# Side-chain swaps in a minibinder against Endoribonuclease L-PSP

Target, Endoribonuclease L-PSP: MFKFLTPKTIKPPFARYSHGVEVPAGKRLVLCSGQLGIRPDDLVPDDPGEQANLCFANIAAILGEAGLELSNVVRINAYVTDRAYLRAYMDVRDKLFADPAPASTLMIVSGFARPEFKVEIEAIAAG

Starting minibinder: DRERRTVIVNVVKYDRRGRFLNFFQFRADLDDGEILSRLGDVSDEDLRRSADAARETYRERGRNGEDFSAEAEFVDDDGNLHVLYLFFRRER

Backbone model:
């Protein structure tokens, strides 16, 4: 069972994430490379929420190869190319991850290798 | 043997124009069809149809409870395409 760490001496999380997640000894880690919002047929949807869903679908597929689910994710690093995309990304994340939620970093970056990409998500899972 | 046979199912749903509609995940018991966990917004009908497709895939391709992955798809009555990514496992 994961332990969710919430020190009372620092500000509470600003959104649905945990300050820390402790993984118990003996669990294997699966580190997922950053995923982009591209379909297997190479279509990149214009909507950042759709791109976020595809990123998580790709992460779920990587974890499935290891016999793990999205509930095994302990940390998410997410990157968007515009402040206007933050709510779209967080709405997707919050539907897929129960409380207590994974540890999280969310950054606004200048872009990715192709200009149509608006979201990239990487994850660490344990199980 | 008391091993439980399960499947992790990731589902991406598209409309008839190929536009993204939904993503969800669930885990199911292959013997009795019980939904063991699920994530994401999904209608009971879509969940049921996807679970049935996963069980059918196992009936067609399963061998002695061995772990394997597969892809499946179906089109629903509204013309929406459901693409399933299936991860069949034995749980000890």
């Amino acid at each position: 069972m994961f332990k969710f760490l919430t020190p009372k001496t620092i500000k509470p999380p600003f959104a649905r994430y945990s300050h820390g997640v402790e993984v118990p000894a003996g669990k294997r880690l699966v580190l997922c490379s950053g995923q982009l919002g591209i379909r297997p047929d190479d279509l990149v949807p214009d909507d950042p929420g759709e791109q976020a869903n595809l990123c998580f679908a790709n992460i779920a597929a990587i974890l499935g190869e290891a016999g793990l689910e999205l509930s095994n994710v302990v940390r998410i690093n997410a990157y968007v190319t515009d402040r206007a995309y933050l709510r779209a990304y967080m709405d997707v994340r919050d539907k897929l991850f129960a409380d207590p939620a994974p540890a999280s970093t969310l950054m606004i970056v200048s872009g990715f290798a192709r200009p149509e990409f608006k979201v990239e998500i990487e994850a660490i899972a344990a199980g | 043997d008391r091993e439980r046979r399960t499947v992790i199912v990731n589902v991406v749903k598209y409309d008839r124009r190929g536009r993204f509609l939904n993503f969800f995940q669930f885990r199911a018991d292959l013997d009795d069809g019980e939904i063991l966990s699920r994530l994401g917004d999904v209608s009971d009908e879509d969940l049921r149809r996807s679970a049935d497709a996963a069980r059918e895939t196992y009936r067609e391709r399963g061998r002695n409870g061995e772990d394997f992955s597969a892809e499946a798809e179906f089109v629903d009555d509204d013309g929406n395409l459901h693409v399933l990514y299936l991860f069949f496992r034995r749980e000890r």

All structures and binding changes here come from computation, not measurement.

1. The starting design is the first template, the running best against which each mutant is compared. Swap binder Ile8 to Thr and Phe87 to Ser. Ile8, on strand 1, touches target Gly67, Leu68 and Glu69; Phe87, on strand 5, covers target Ala61, Gly64 and Glu65. The pair is expected to hurt. No reliable complex emerges, perhaps because small polar groups cover this surface poorly.

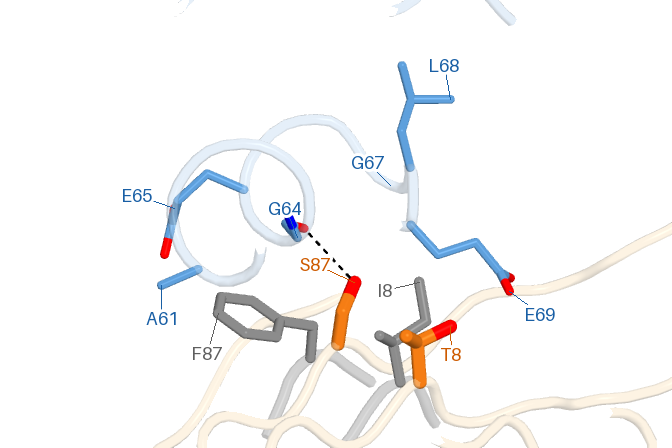
Ile8 to Thr and Phe87 to Ser, with old side chains gray, new ones orange, and target Ala61, Gly64, Glu65 and Gly67 through Glu69 blue. Only one of the repeated predictions is pictured each time, with dashes for its possible hydrogen bonds; the text goes by what most predictions agree on, which may be fewer bonds.

2. Swap Phe20 to Val, in a binder loop resting against the target's helical Glu50 and Asn53. The result is a large predicted loss. The binder's placement becomes uncertain, leaving no contacts to explain why.

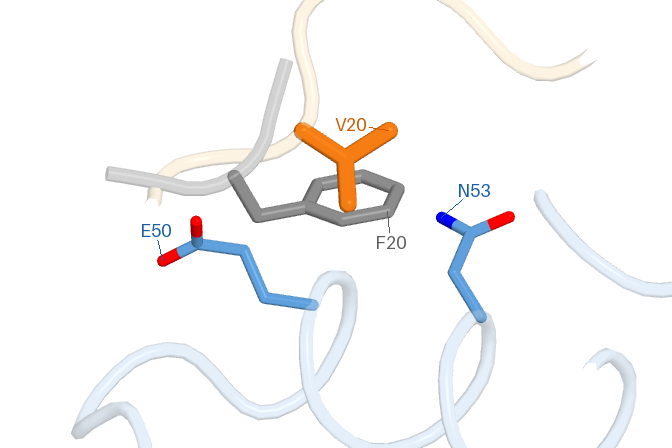
Phe20 to Val, overlaid on the template's pose, with target Glu50 and Asn53.

3. Swap binder Phe20 to Tyr, adding a hydroxyl to the ring beside target Glu50 and Asn53. The calculation strongly disfavors it. No dependable arrangement results; the hydroxyl may be hard to accommodate.

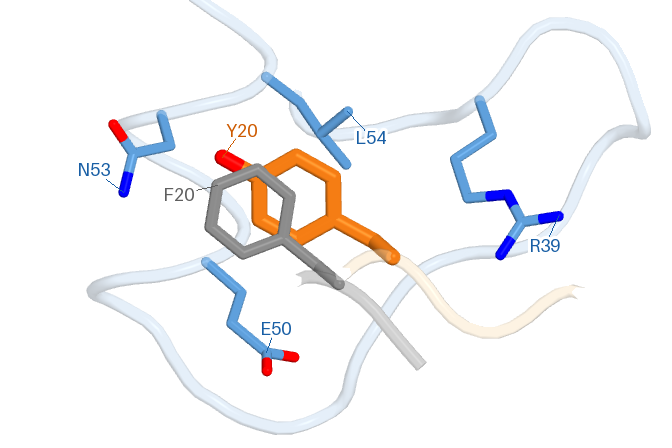
Phe20 to Tyr, with target Arg39, Glu50, Asn53 and Leu54.

4. Swap Gly18 to Ser, where the binder's loop backbone hydrogen-bonds to target Arg39. This is predicted to impair binding severely. The complex is poorly defined, possibly because serine disturbs the loop's shape.

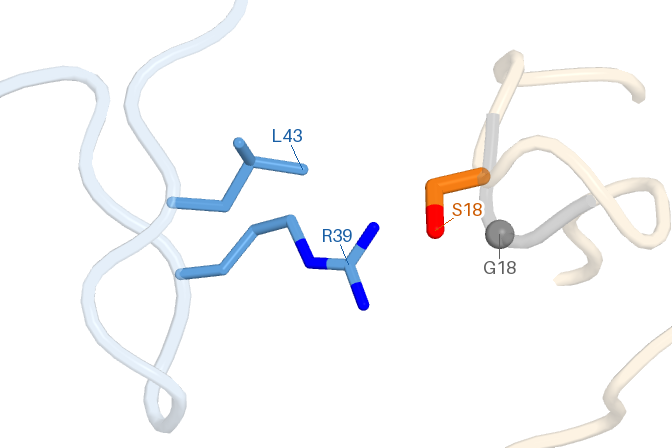
Gly18 to Ser, overlaid on the template's pose, with target Arg39 and Leu43.

5. Swap binder Phe20 to Val and Ser37 to His. The ring touches target Glu50 and Asn53, while the serine, on strand 3, hydrogen-bonds to target Glu69. A large predicted gain makes this mutant the template. Val20 touches target Glu50, Asn53 and Leu54, and its backbone hydrogen-bonds to Glu50; His37 meets target Ser71. Binder Phe23 also reaches target Ala60, while binder Arg27 stops packing against Glu69. Since valine alone fares badly, histidine appears to make the difference, by itself or in cooperation with it.

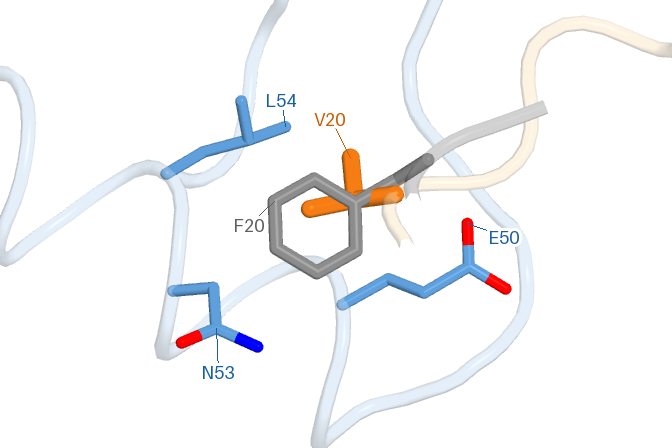
Phe20 to Val, with target Glu50, Asn53 and Leu54.

6. Swap Asp41 to Gln, in a binder loop touching target Lys95. This is expected to hurt badly. The mutant cannot be placed reliably, but losing a negative charge beside lysine is a plausible cause.

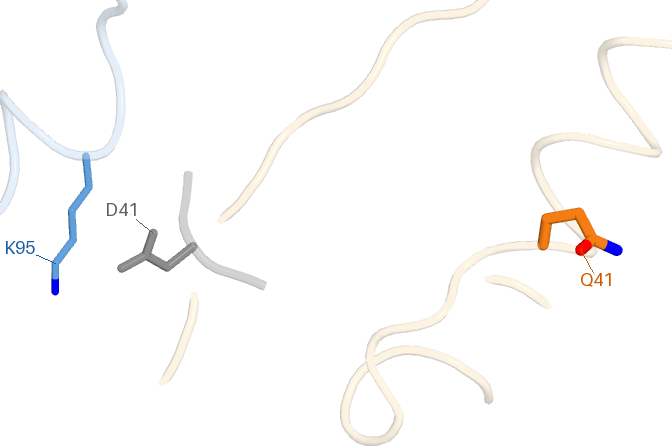
Asp41 to Gln, overlaid on the template's pose, with target Lys95.

7. Swap binder His37 to Ile and Phe87 to Val. The histidine touches target Ser71, the phenylalanine target Ala61, Gly64 and Glu65. Predicted binding is about unchanged, so the template stays. Ile37 grazes Glu69 and Ser71, and Val87 keeps only Gly64. Binder Ile8 loses some packing and Asn10 its hydrogen bond to target Ala60. Possibly in compensation, binder Arg27 returns to Glu69 and binder Arg89 hydrogen-bonds to the target's Gly67 backbone.

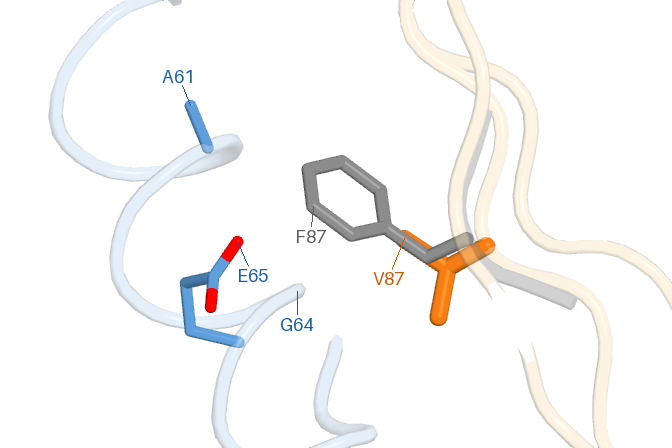
Phe87 to Val, with target Ala61, Gly64 and Glu65.

8. Swap binder Tyr14 to Trp and Gln25 to Ala. Tyr14, on strand 1, lies against target Arg39; Gln25, on strand 2, touches target Glu69 and Leu70 and hydrogen-bonds to the latter's backbone. The mutant is disfavored by the calculation. Trp14 spreads over target Arg39, Pro40 and Leu54, but Ala25 has no lasting contact. The lost hydrogen bond may outweigh the added packing, though neither swap is tested alone.

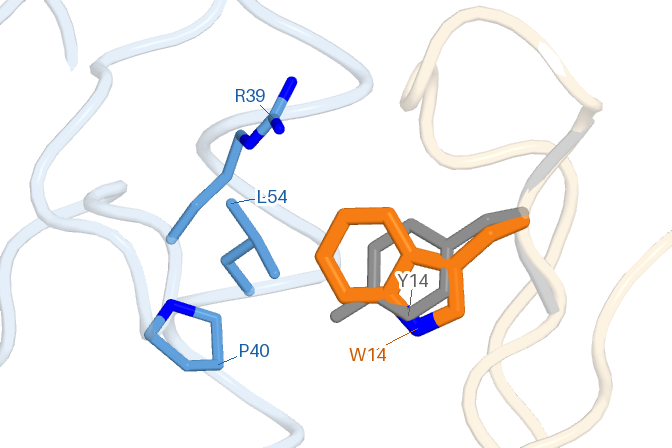
Tyr14 to Trp, with target Arg39, Pro40 and Leu54.

9. Swap binder Phe87 to Tyr, over target Ala61, Gly64 and Glu65. The calculation is essentially indifferent, and phenylalanine stays. Tyr87 touches only Gly64, and binder His37 leaves target Ser71, suggesting that these contacts have some latitude.

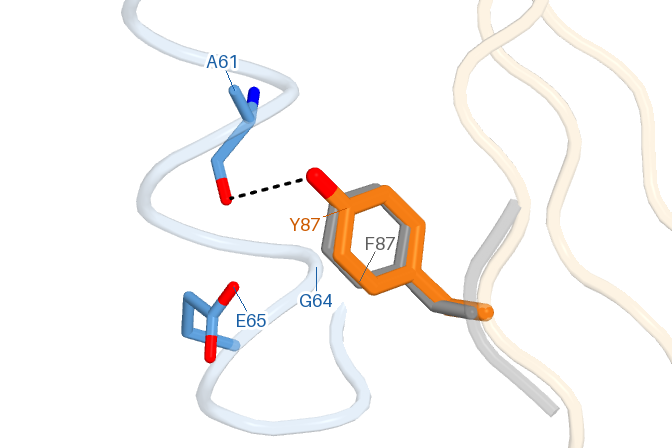
Phe87 to Tyr, with target Ala61, Gly64 and Glu65.

10. Swap binder Tyr85 to Arg, on strand 5, where the ring just brushes target Pro40. This is predicted to improve binding and joins the template. Arg85 rests on target Ala61, and the backbone of binder Phe23 gains a hydrogen bond to target Asn53. A flexible chain probably settles against this helix more easily than a ring.

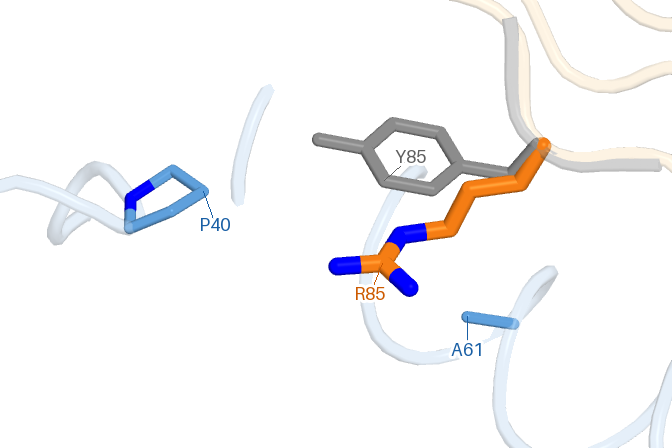
Tyr85 to Arg, with target Pro40 and Ala61.

11. Swap binder His37 to Ser. In this template, histidine touches and hydrogen-bonds to target Glu69. The predicted loss is large. Ser37 holds no stable contact, and binder Leu39 parts from target Ser71. Serine seems too short here, supporting histidine's role in mutant 5.

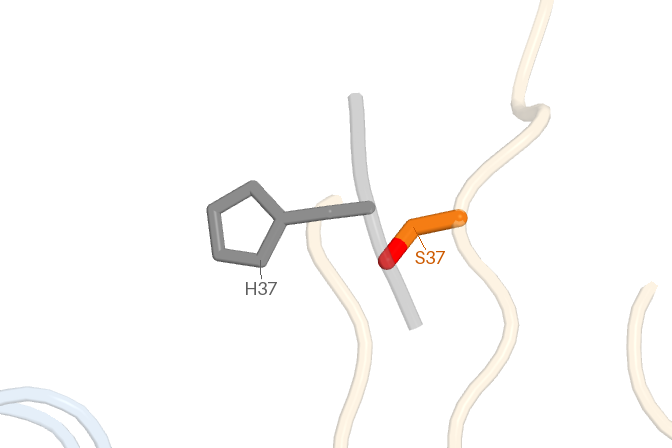
His37 to Ser, with the old binder overlaid on the new pose and no target residue near enough to draw.

12. Swap binder His37 to Arg, again replacing the partner of target Glu69. The calculation heavily disfavors this mutant and finds no trustworthy placement. Positive charge near glutamate is apparently not enough. With isoleucine tolerated in mutant 7, a medium size may matter more.

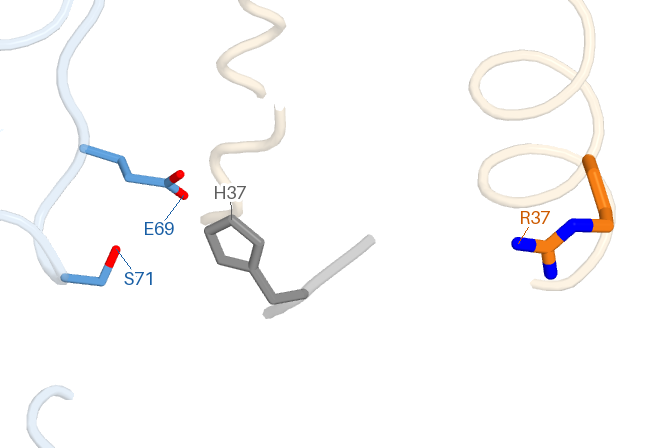
His37 to Arg, overlaid on the template's pose, with target Glu69 and Ser71.

13. Swap binder Leu39 to Ala, on strand 3, where leucine contacts target Leu70, Ser71 and Leu96. This is expected to help greatly, and the mutant becomes the template. Ala39 touches only Leu96, and binder Phe23 loses its backbone bond to target Asn53. The contacts do not explain the gain; leucine may have crowded the interface.

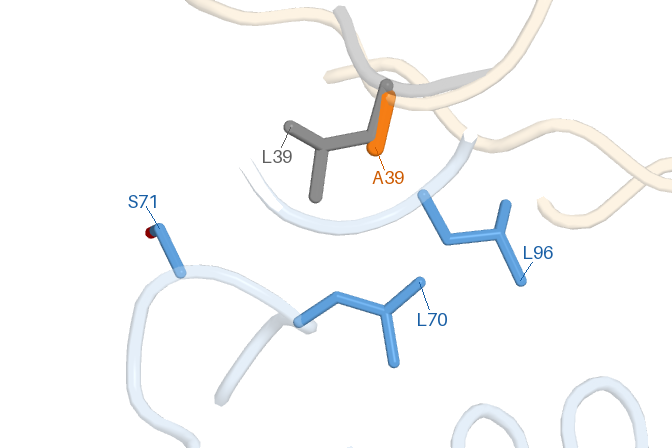
Leu39 to Ala, with target Leu70, Ser71 and Leu96.

14. Swap binder Val20 to Ser. Valine sits against target Glu50, Asn53 and Leu54, its backbone bonded to Glu50. Binding is predicted to be impaired. Ser20 hydrogen-bonds to the Glu50 backbone but gives up the packing, suggesting that this patch prefers a nonpolar partner.

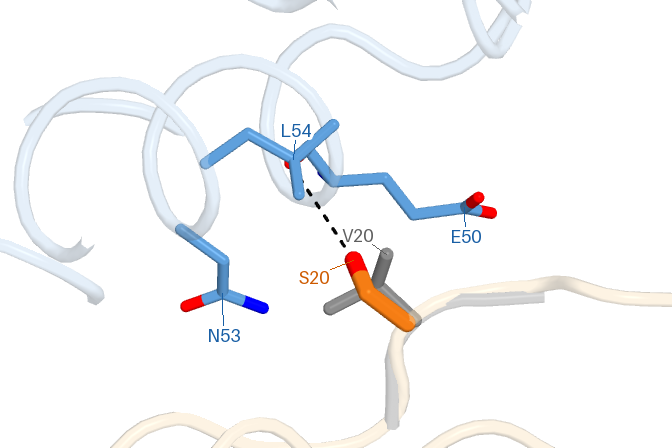
Val20 to Ser, with target Glu50, Asn53 and Leu54.

15. Swap binder Gly18 to Ala and Arg85 to Glu. The glycine's backbone bonds to target Arg39, and the arginine touches target Ala61. Little change is predicted, and the template stands. Both contacts survive, and binder Ala39 adds target Leu70. Unless the swaps offset each other, position 18 does not strictly need glycine, nor position 85 a positive charge.

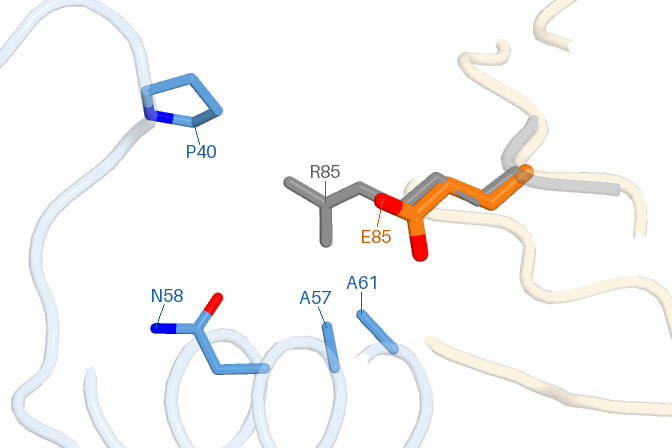
Arg85 to Glu, with target Pro40, Ala57, Asn58 and Ala61.

16. Swap binder Tyr14 to Glu, replacing the ring against target Arg39. A steep predicted loss follows. Glu14 hardly reaches the arginine and forms no salt bridge. An aromatic face probably gives arginine's flat end a better resting place.

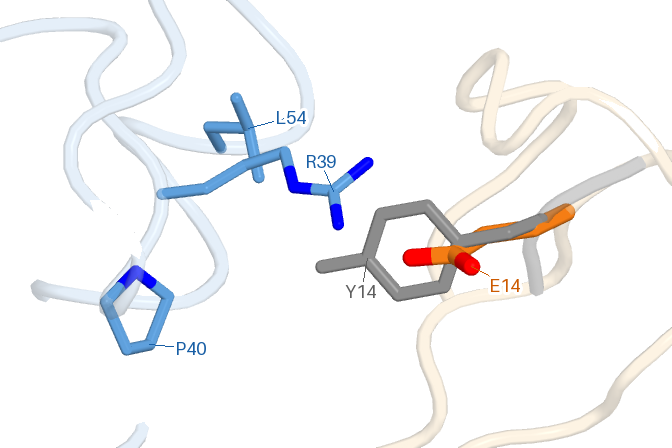
Tyr14 to Glu, with target Arg39, Pro40 and Leu54.

17. Swap binder Gly40 to Phe and Arg89 to Ser. Gly40, in a loop, bonds backbone to backbone with target Lys95; Arg89, on strand 5, touches target Gly67 and bonds to its backbone. Together they are expected to hurt considerably. Phe40 meets target Lys95 and Ala98, but Ser89 makes no persistent contact, and both original bonds vanish. Binder Asn22 now bonds to Lys95, and binder His37 trades target Ser71 for a bond to Glu69. These additions apparently cannot compensate, although either swap could be responsible.

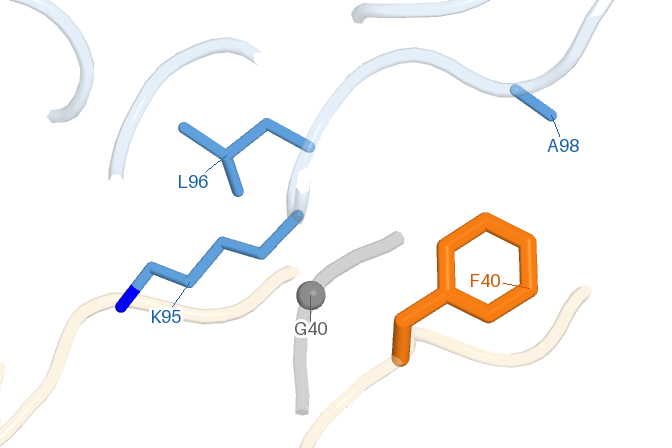
Gly40 to Phe, with target Lys95, Leu96 and Ala98.

The best design is mutant 13, carrying Phe20 to Val, Ser37 to His, Leu39 to Ala and Tyr85 to Arg. It is predicted to bind far better than the start, with a confidently modelled interface.

Final sequence: DRERRTVIVNVVKYDRRGRVLNFFQFRADLDDGEILHRAGDVSDEDLRRSADAARETYRERGRNGEDFSAEAEFVDDDGNLHVLRLFFRRER

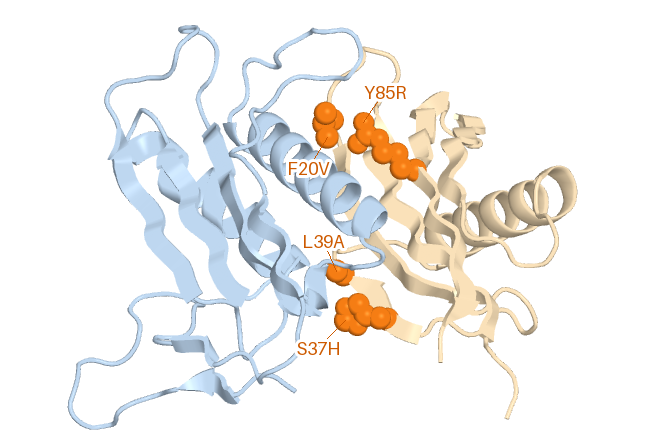
The final complex, with the target pale blue, the binder pale orange and side chains that differ from the start as orange spheres.

The predictions favor a binder that lays its sheet across the target's helices and neighboring loops. Binder Phe23, never varied, covers target Asn53, Phe56, Ala57, Ala60 and Leu96, while binder Ile8 and Arg27 engage target Glu69. Binder Asn10, Gln25, Gly40 and Arg89 hydrogen-bond to the target's backbone and look worth keeping.

On the binder, the calculation prefers an aromatic ring at 14 for target Arg39, aspartate at 41 for target Lys95, and a small alanine at 39 against target Leu96. It favors histidine at 37, near target Glu69 and Ser71, with nonpolar valine at 20. Binder position 85 appears to suit a flexible chain of either charge, and 87 to accept a ring or valine. The predictions argue against serine at 18, 20 or 37, tyrosine at 20, and trading a well-fitting ring at 14 or 37 for a complementary charge.